The target is the Ig-like V-type domain of pig (Sus scrofa) Nectin-1.

Target sequence: QVVQVNDSMYGFIGTDVVLHCSFANPLPGVKITQVTWQKATNGSKQNVAIYNPAMGVSVLAPYRERVEFLRPSFTDGTIRLSRLELEDEGVYICEFATFPAGNRESQLNLT

Starting antibody Fv, numbered sequentially along each chain: VH: EVQLVESGGGLVQPGGSLRLSCAASGYTFTDFPMHWVRQAPGKGLEWIGGIDPEYGSTIFSPKFKGRFTISADTSKNTAYLQMNSLRAEDTAVYYCARGVGYNGFDYWGQGTLVTVSS VL: DIQMTQSPSSLSASVGDRVTITCRASSSNSKARYHWYQQKPGKAPKLLIYSATNLASGVPSRFSGSRSGTDFTLTISSLQPEDFATYYCQQEDTYSTFGQGTKVEIK

Predicted structure:
Amino acid sequence: QVVQVNDSMYGFIGTDVVLHCSFANPLPGVKITQVTWQKATNGSKQNVAIYNPAMGVSVLAPYRERVEFLRPSFTDGTIRLSRLELEDEGVYICEFATFPAGNRESQLNLT
Amino acid sequence: EVQLVESGGGLVQPGGSLRLSCAASGYTFTDFPMHWVRQAPGKGLEWIGGIDPEYGSTIFSPKFKGRFTISADTSKNTAYLQMNSLRAEDTAVYYCARGVGYNGFDYWGQGTLVTVSS
Amino acid sequence: DIQMTQSPSSLSASVGDRVTITCRASSSNSKARYHWYQQKPGKAPKLLIYSATNLASGVPSRFSGSRSGTDFTLTISSLQPEDFATYYCQQEDTYSTFGQGTKVEIK
Repeated sequence: QVVQVNDSMYGFIGTDVVLHCSFANPLPGVKITQVTWQKATNGSKQNVAIYNPAMGVSVLAPYRERVEFLRPSFTDGTIRLSRLELEDEGVYICEFATFPAGNRESQLNLT
Repeated sequence: EVQLVESGGGLVQPGGSLRLSCAASGYTFTDFPMHWVRQAPGKGLEWIGGIDPEYGSTIFSPKFKGRFTISADTSKNTAYLQMNSLRAEDTAVYYCARGVGYNGFDYWGQGTLVTVSS
Repeated sequence: DIQMTQSPSSLSASVGDRVTITCRASSSNSKARYHWYQQKPGKAPKLLIYSATNLASGVPSRFSGSRSGTDFTLTISSLQPEDFATYYCQQEDTYSTFGQGTKVEIK
């Protein structure tokens, strides 16, 4: 029961990158209710995109128009980040909301 | 429109038992956890526990483990709170509330009053 | 083992005032989320702010939330007559814990 992401990745300004994320080996009776991508900055986290049954797909500013879930589901949180900017560099966190066990996450660096 | 309606409250003697119901409508019942929260007269909110209606998995505040149980019937879109060995301090309004991905409780029922008194 | 301590327990304010309510978590938890609710007498609580800073659907923009470490703040920028209510913070993780509430009264 782990969140699987790629290790560190790199990209070139103006190109697209795919940030892979999946929830591996879900146990019977574990409910996944939400997938969230966040970016870490100076000890805080900023939401990038959310997928849940209340909102569907919600992409937050400033990522609106540049981030999309490729196959929105509760086991696949893979996104595409388009038209890379220098400010996109940093640590990205993929989080699955599991009930009743709580949130599960993994992170990757984008350089 | 999302609606949650609690029922089953009333007067009960100490040591008694009572089952509360929370009927849900307007959304896919199995997609969202359901929580029970109580509020004693003039007091704050107190979380009791929650259930995933799809799989029946539950979680309880440590304070309530053992005396209360939570269940759900997906054919009736209804969650239940079974309360046993009731005490005077269990007198409260009991709410059910829908959870959303640990982003708080977005819909609440109107509450049902349970009074435990001799 | 988490406690949420709100302050003040009550306050009096006039229409148009800026109101600030704080909530402190007893310990930091990177997995937990923090929320604010409004409750009027005889009514169920209403979600105002989720995940510290996000406005819930249909909530007026005069409400805002912020976070600094384990301190969480709800601000009402210009108090309206319908804002006189009790406000609760909540930590949500595996377990959920509410603060004790802050009653906002008319001066």

All structures and binding outcomes here are computed, not measured.

## Variant 1

Heavy S57 grazes target G29, F99 and P100. Heavy Y102 lies against target A97, T98, G102 and N103, with hydrogen bonds to the backbone. Would heavy S57D/Y102R make the complex more or less stable?

Result: More stable, by prediction. This becomes the working design.

Heavy D57 rests on target P100. Heavy R102 gives up the tyrosine's bonds for a salt bridge to target E95 and hydrogen bonds to Q34 and N103. Either mutation could explain the gain.

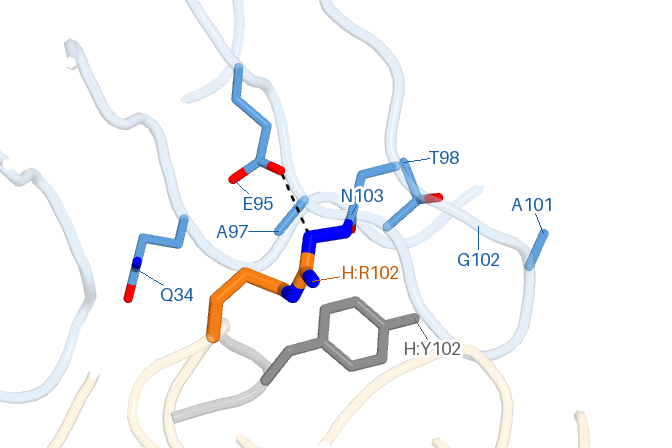
Heavy Y102R near target Q34, E95 and N103, with the old side chain gray, the new one orange and target residues blue. Here and below, any dashes link polar atoms that lie close in one sampled model; the text goes by what most predictions agree on, which may be fewer bonds.

## Variant 2

Heavy R102 pairs with target E95, heavy N103 hydrogen-bonds to target Q34, and light T94 now has no steady partner. What is the likely effect of heavy R102S/N103L with light T94V?

Result: Likely a gain in binding. All three mutations carry forward.

Heavy S102 bonds to target Q34, heavy L103 nestles against Q34 and I50, and light V94 brushes P100 through G102. Leucine's hydrophobic contact with I50 may outweigh the lost salt bridge, though no mutation is tested alone.

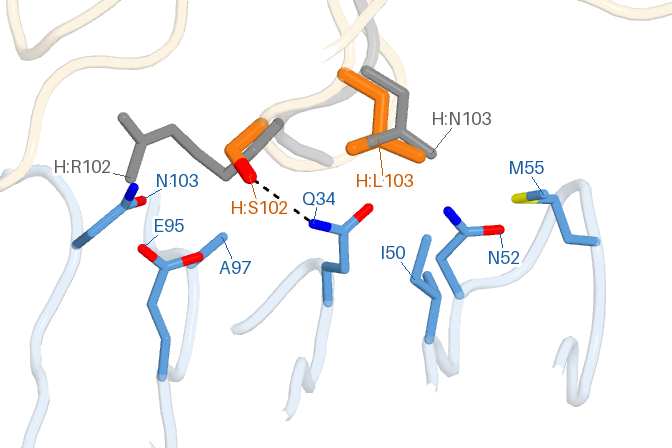
Heavy R102S/N103L near target Q34, I50 and E95.

## Variant 3

Heavy P33 contacts target T33 and F99. Light R33 forms a salt bridge with target E95 and a hydrogen bond with N47. In which direction does heavy P33L with light R33Y push binding?

Result: Sharply downward, in the prediction. The working design stays.

Heavy L33 keeps proline's partners. Light Y33 bonds to target E95 but loses the charge pairing and N47. That loss may matter, as may removing proline's constraint on the loop.

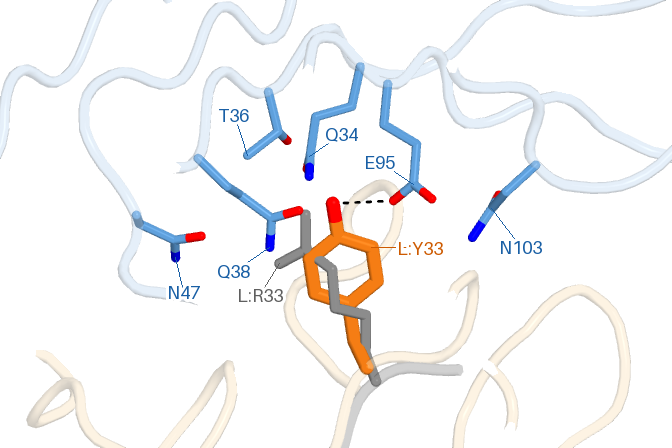
Light R33Y near target N47 and E95.

## Variant 4

Heavy V100 sits against target A54, while light V94 skims target P100 through G102. Would heavy V100L with light V94W be a stronger or weaker candidate?

Result: Much weaker, the prediction suggests. Neither mutation is kept.

The complex cannot be modelled reliably, so the new contacts are unknown. Both side chains grow, making crowding one possibility.

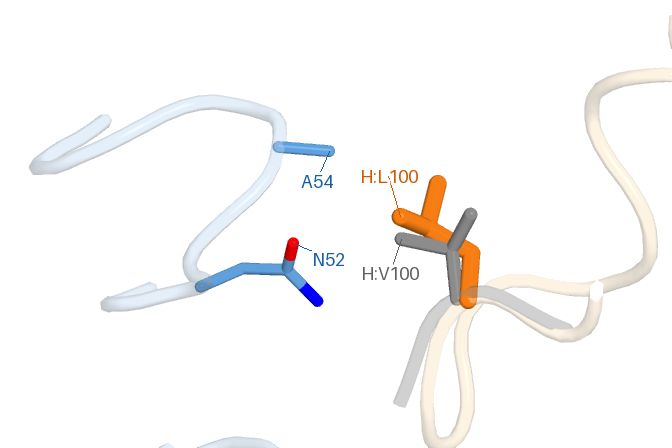
Heavy V100L near target N52 and A54.

## Variant 5

Heavy S102 bonds to target Q34, light R33 to N47 and E95, and light V94 lies at the edge of P100 through G102. True or false: heavy S102F with light R33Y/V94P binds about as well as the working design?

Result: False; it is predicted to bind worse and is set aside.

Heavy F102 covers target E95 through A97 and N103, light Y33 bonds to Q38 and E95, and light P94 meets F99 and G102. The added packing may not repay the lost Q34 bond and E95 salt bridge.

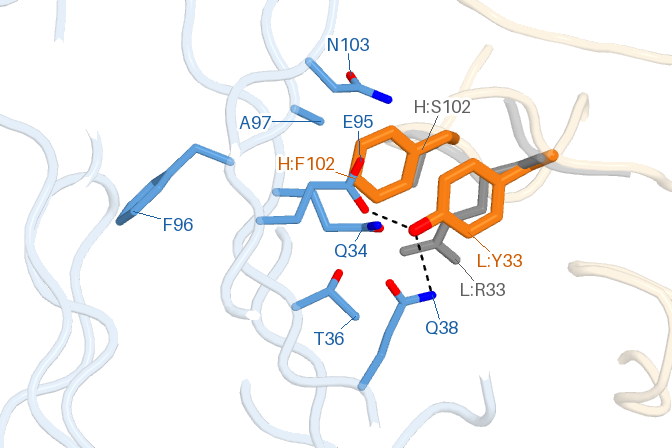
Heavy S102F and light R33Y near target Q34, Q38, E95 and A97.

## Variant 6

Heavy P33 touches target T33 and F99, heavy Y55 touches G29, and light N54 hydrogen-bonds to N47. What is the expected effect of heavy P33K/Y55R with light N54D?

Result: It is expected to diminish binding greatly, so the working design stands.

Heavy K33 retains only target F99, heavy R55 bonds to the V30 backbone and meets K31, and light D54 keeps N47. Two added positive charges near target K31 and hydrophobic F99 may be unfavorable, as may losing the proline.

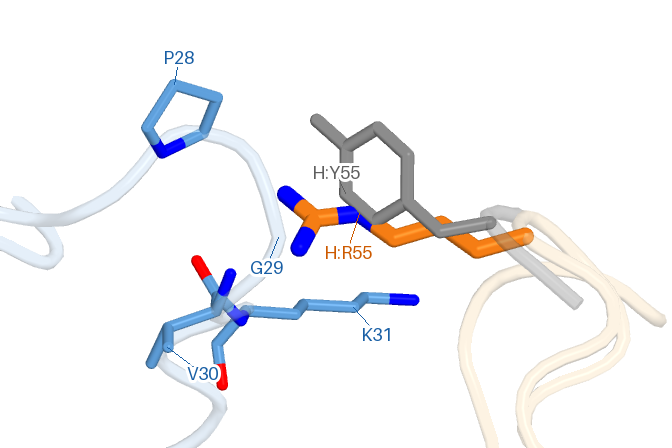
Heavy Y55R near target G29, V30 and K31.

## Variant 7

Light S30 makes a backbone hydrogen bond to target K45, and light R33 holds N47 and E95. Would light S30W/R33A make the complex more or less stable?

Result: About equally stable, as modelled. It is not adopted.

Light W30 keeps the backbone bond, spreads over target S44, K45 and I93, and bonds to E105. Light A33 has no lasting contact. Either tryptophan compensates, or the arginine matters less than its contacts suggest.

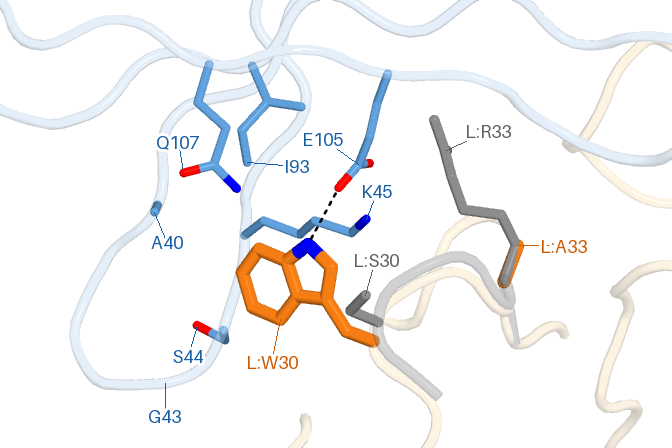
Light S30W/R33A near target S44, K45, I93 and E105.

## Variant 8

Heavy S102 and L103 both contact target Q34, and the leucine also reaches I50. What is the likely effect of heavy S102Y/L103V?

Result: Likely a large loss in binding. Both mutations are dropped.

No dependable arrangement of the complex emerges. The shorter, branched valine might miss target I50, but this variant cannot separate the two mutations.

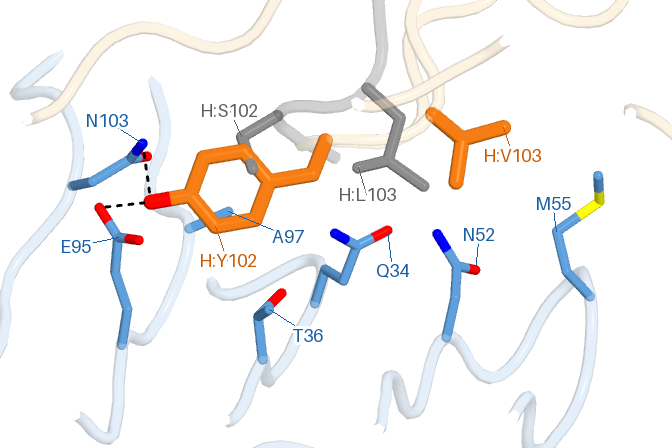
Heavy S102Y/L103V near target Q34, M55 and A97.

## Variant 9

Heavy Y55 leans on target G29, and heavy S102 bonds to Q34. In which direction does heavy Y55L/S102Y push binding?

Result: Upward, by prediction. This is the new working design.

Heavy L55 only grazes target G29 and K31. The restored heavy Y102 fits against target A97, T98, F99, G102 and N103, bonding to the T98 and G102 backbone. Heavy G101 regains its bond to Q34, and heavy D52 pairs with K31. Tyrosine's combination of ring and hydroxyl plausibly helps, which casts suspicion on L103V in variant 8.

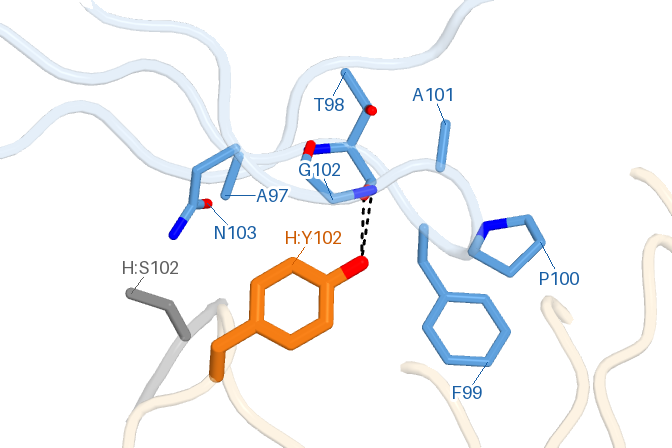
Heavy S102Y near target A97, T98, F99 and G102.

## Variant 10

Heavy I51 skims target F99, and light S30 bonds through its backbone to K45. Would heavy I51T with light S30K be a stronger or weaker candidate?

Result: Neither; predicted binding is about equivalent. The working design is unchanged.

Both contacts persist. A marginal contact and a backbone bond probably depend little on the side chain.

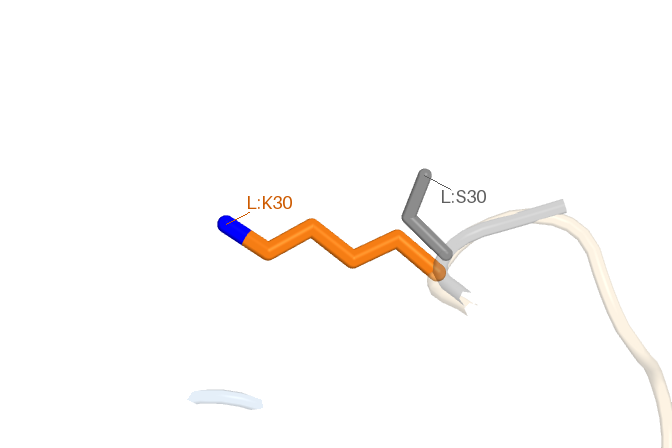
Light S30K, with no target residue close enough to be drawn.

## Variant 11

Heavy P33 contacts target F99, heavy E54 forms a salt bridge with K31, and heavy Y102 bonds to the T98 and G102 backbone. True or false: heavy P33L/E54D/Y102F binds about as well as the working design?

Result: False; predicted binding is far worse, and the variant is discarded.

Heavy L33 still meets target F99, but the shorter D54 loses its salt bridge and F102, lacking a hydroxyl, loses both backbone bonds. Any of the three mutations could contribute.

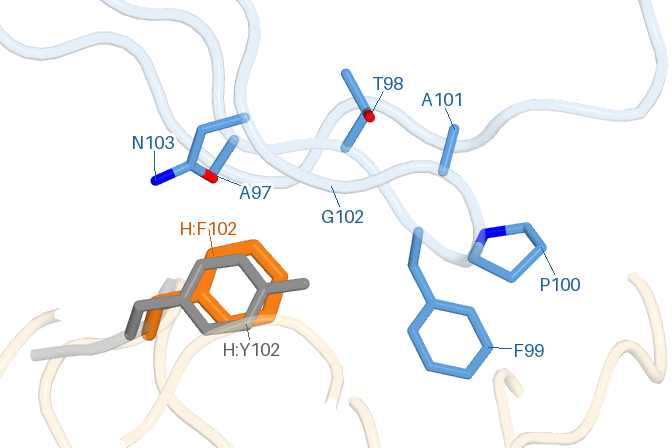
Heavy Y102F near target A97, T98, G102 and N103.

## Variant 12

Heavy D52 pairs with target K31, heavy Y102 lines the target's A97 to N103 stretch, and light T53 hydrogen-bonds to Q46. What is the expected effect of heavy D52E/Y102R with light T53I?

Result: Binding is expected to fall steeply. Nothing carries forward.

Heavy E52 keeps the salt bridge, while light I53 loses its hydrogen bond. Heavy R102 touches only target G102 and N103, missing the E95 pairing of variant 1. Arginine's value here may depend on its neighbors.

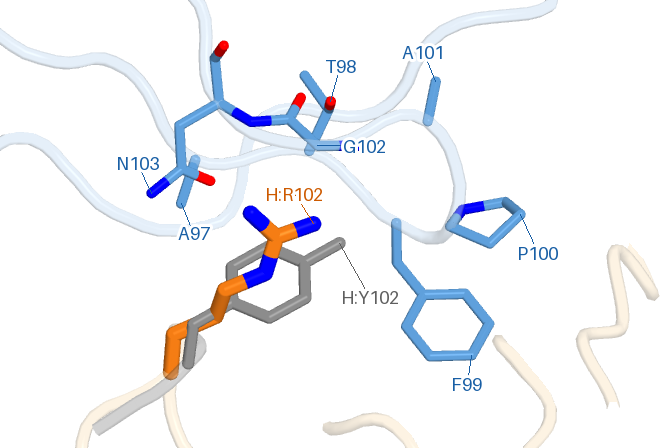
Heavy Y102R near target T98, G102 and N103.

## Variant 13

Heavy D57 rests on target P100, heavy Y102 bonds to T98 and G102, and light R33 holds N47 and E95. Would heavy D57N/Y102F with light R33Y make the complex more or less stable?

Result: Far less stable, as computed. The working design remains.

Heavy N57 adds a bond to the target G29 backbone, but heavy F102 loses the hydroxyl's bonds and light Y33 the salt bridge. Both losses recur from earlier weakened variants, making them likely suspects.

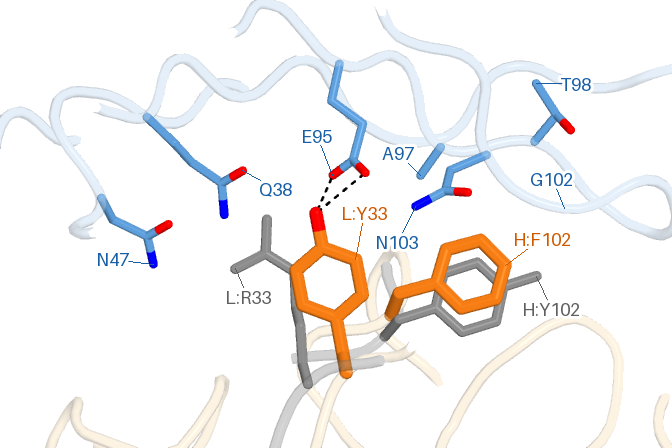
Heavy Y102F and light R33Y near target N47, E95, T98 and G102.

## Variant 14

Heavy G50 just reaches target F99, and heavy G101 makes a backbone bond to Q34. What is the likely effect of heavy G50Q/G101L?

Result: Likely a major loss in binding. Both glycines stay.

The prediction settles on no trustworthy complex. One or both positions may lack room for a side chain or need glycine's backbone freedom.

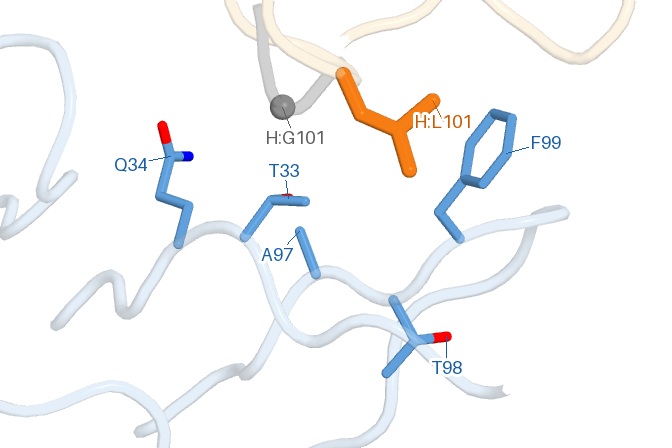
Heavy G101L near target T33, Q34 and A97.

## Variant 15

Heavy D52 forms a salt bridge with target K31, and heavy D57 contacts P100. In which direction does heavy D52Y/D57N push binding?

Result: Downward, in the prediction. It is not kept.

Heavy Y52 lies against target K31, T33 and F99, and heavy N57 bonds to the G29 and F99 backbone. However, the salt bridge disappears, along with heavy T30's bond to K31. Removing two negative charges near this lysine probably costs more than the new contacts return.

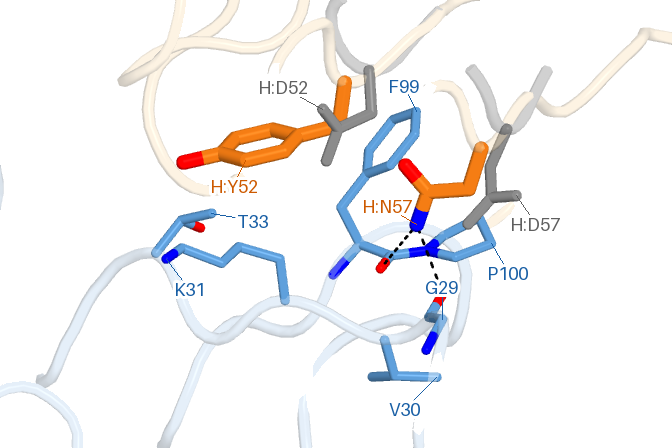
Heavy D52Y/D57N near target G29, K31, T33 and F99.

## What the target wants

The best design is variant 9, carrying heavy Y55L/S57D/N103L and light T94V. It is predicted to bind far better than the start, with a confidently modelled interface.

Final sequence: VH: EVQLVESGGGLVQPGGSLRLSCAASGYTFTDFPMHWVRQAPGKGLEWIGGIDPELGDTIFSPKFKGRFTISADTSKNTAYLQMNSLRAEDTAVYYCARGVGYLGFDYWGQGTLVTVSS VL: DIQMTQSPSSLSASVGDRVTITCRASSSNSKARYHWYQQKPGKAPKLLIYSATNLASGVPSRFSGSRSGTDFTLTISSLQPEDFATYYCQQEDVYSTFGQGTKVEIK

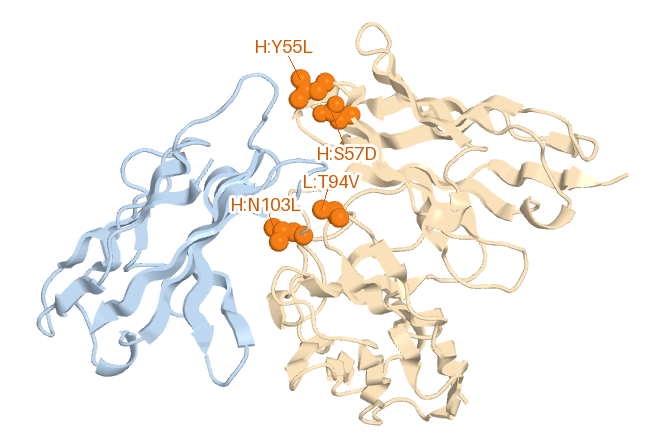
The final complex, with the target pale blue, the binder pale orange and side chains that differ from the start as orange spheres.

Because mutations came in groups, individual preferences are inferences. The predictions favor acidic heavy D52 and E54 around target K31, and hydrophobic heavy L103 against Q34 and I50. Heavy P33, H35, D57 and I59 cradle target F99 and P100. At heavy 102, tyrosine supplies both a ring for packing and a hydroxyl for the target backbone, although arginine and serine also appear in improved designs.

Light R33 complements target E95, though alanine is tolerated alongside light W30. Polar light S51, T53 and N54 bond to target Q46 and N47. Light 30 and heavy 51 appear permissive.

The predictions argue against replacing heavy P33, placing phenylalanine at heavy 102 or tyrosine at light 33, shortening heavy L103, and removing acids near target K31. They also disfavor enlarging heavy G50 and G101 together, or heavy V100 and light V94 together.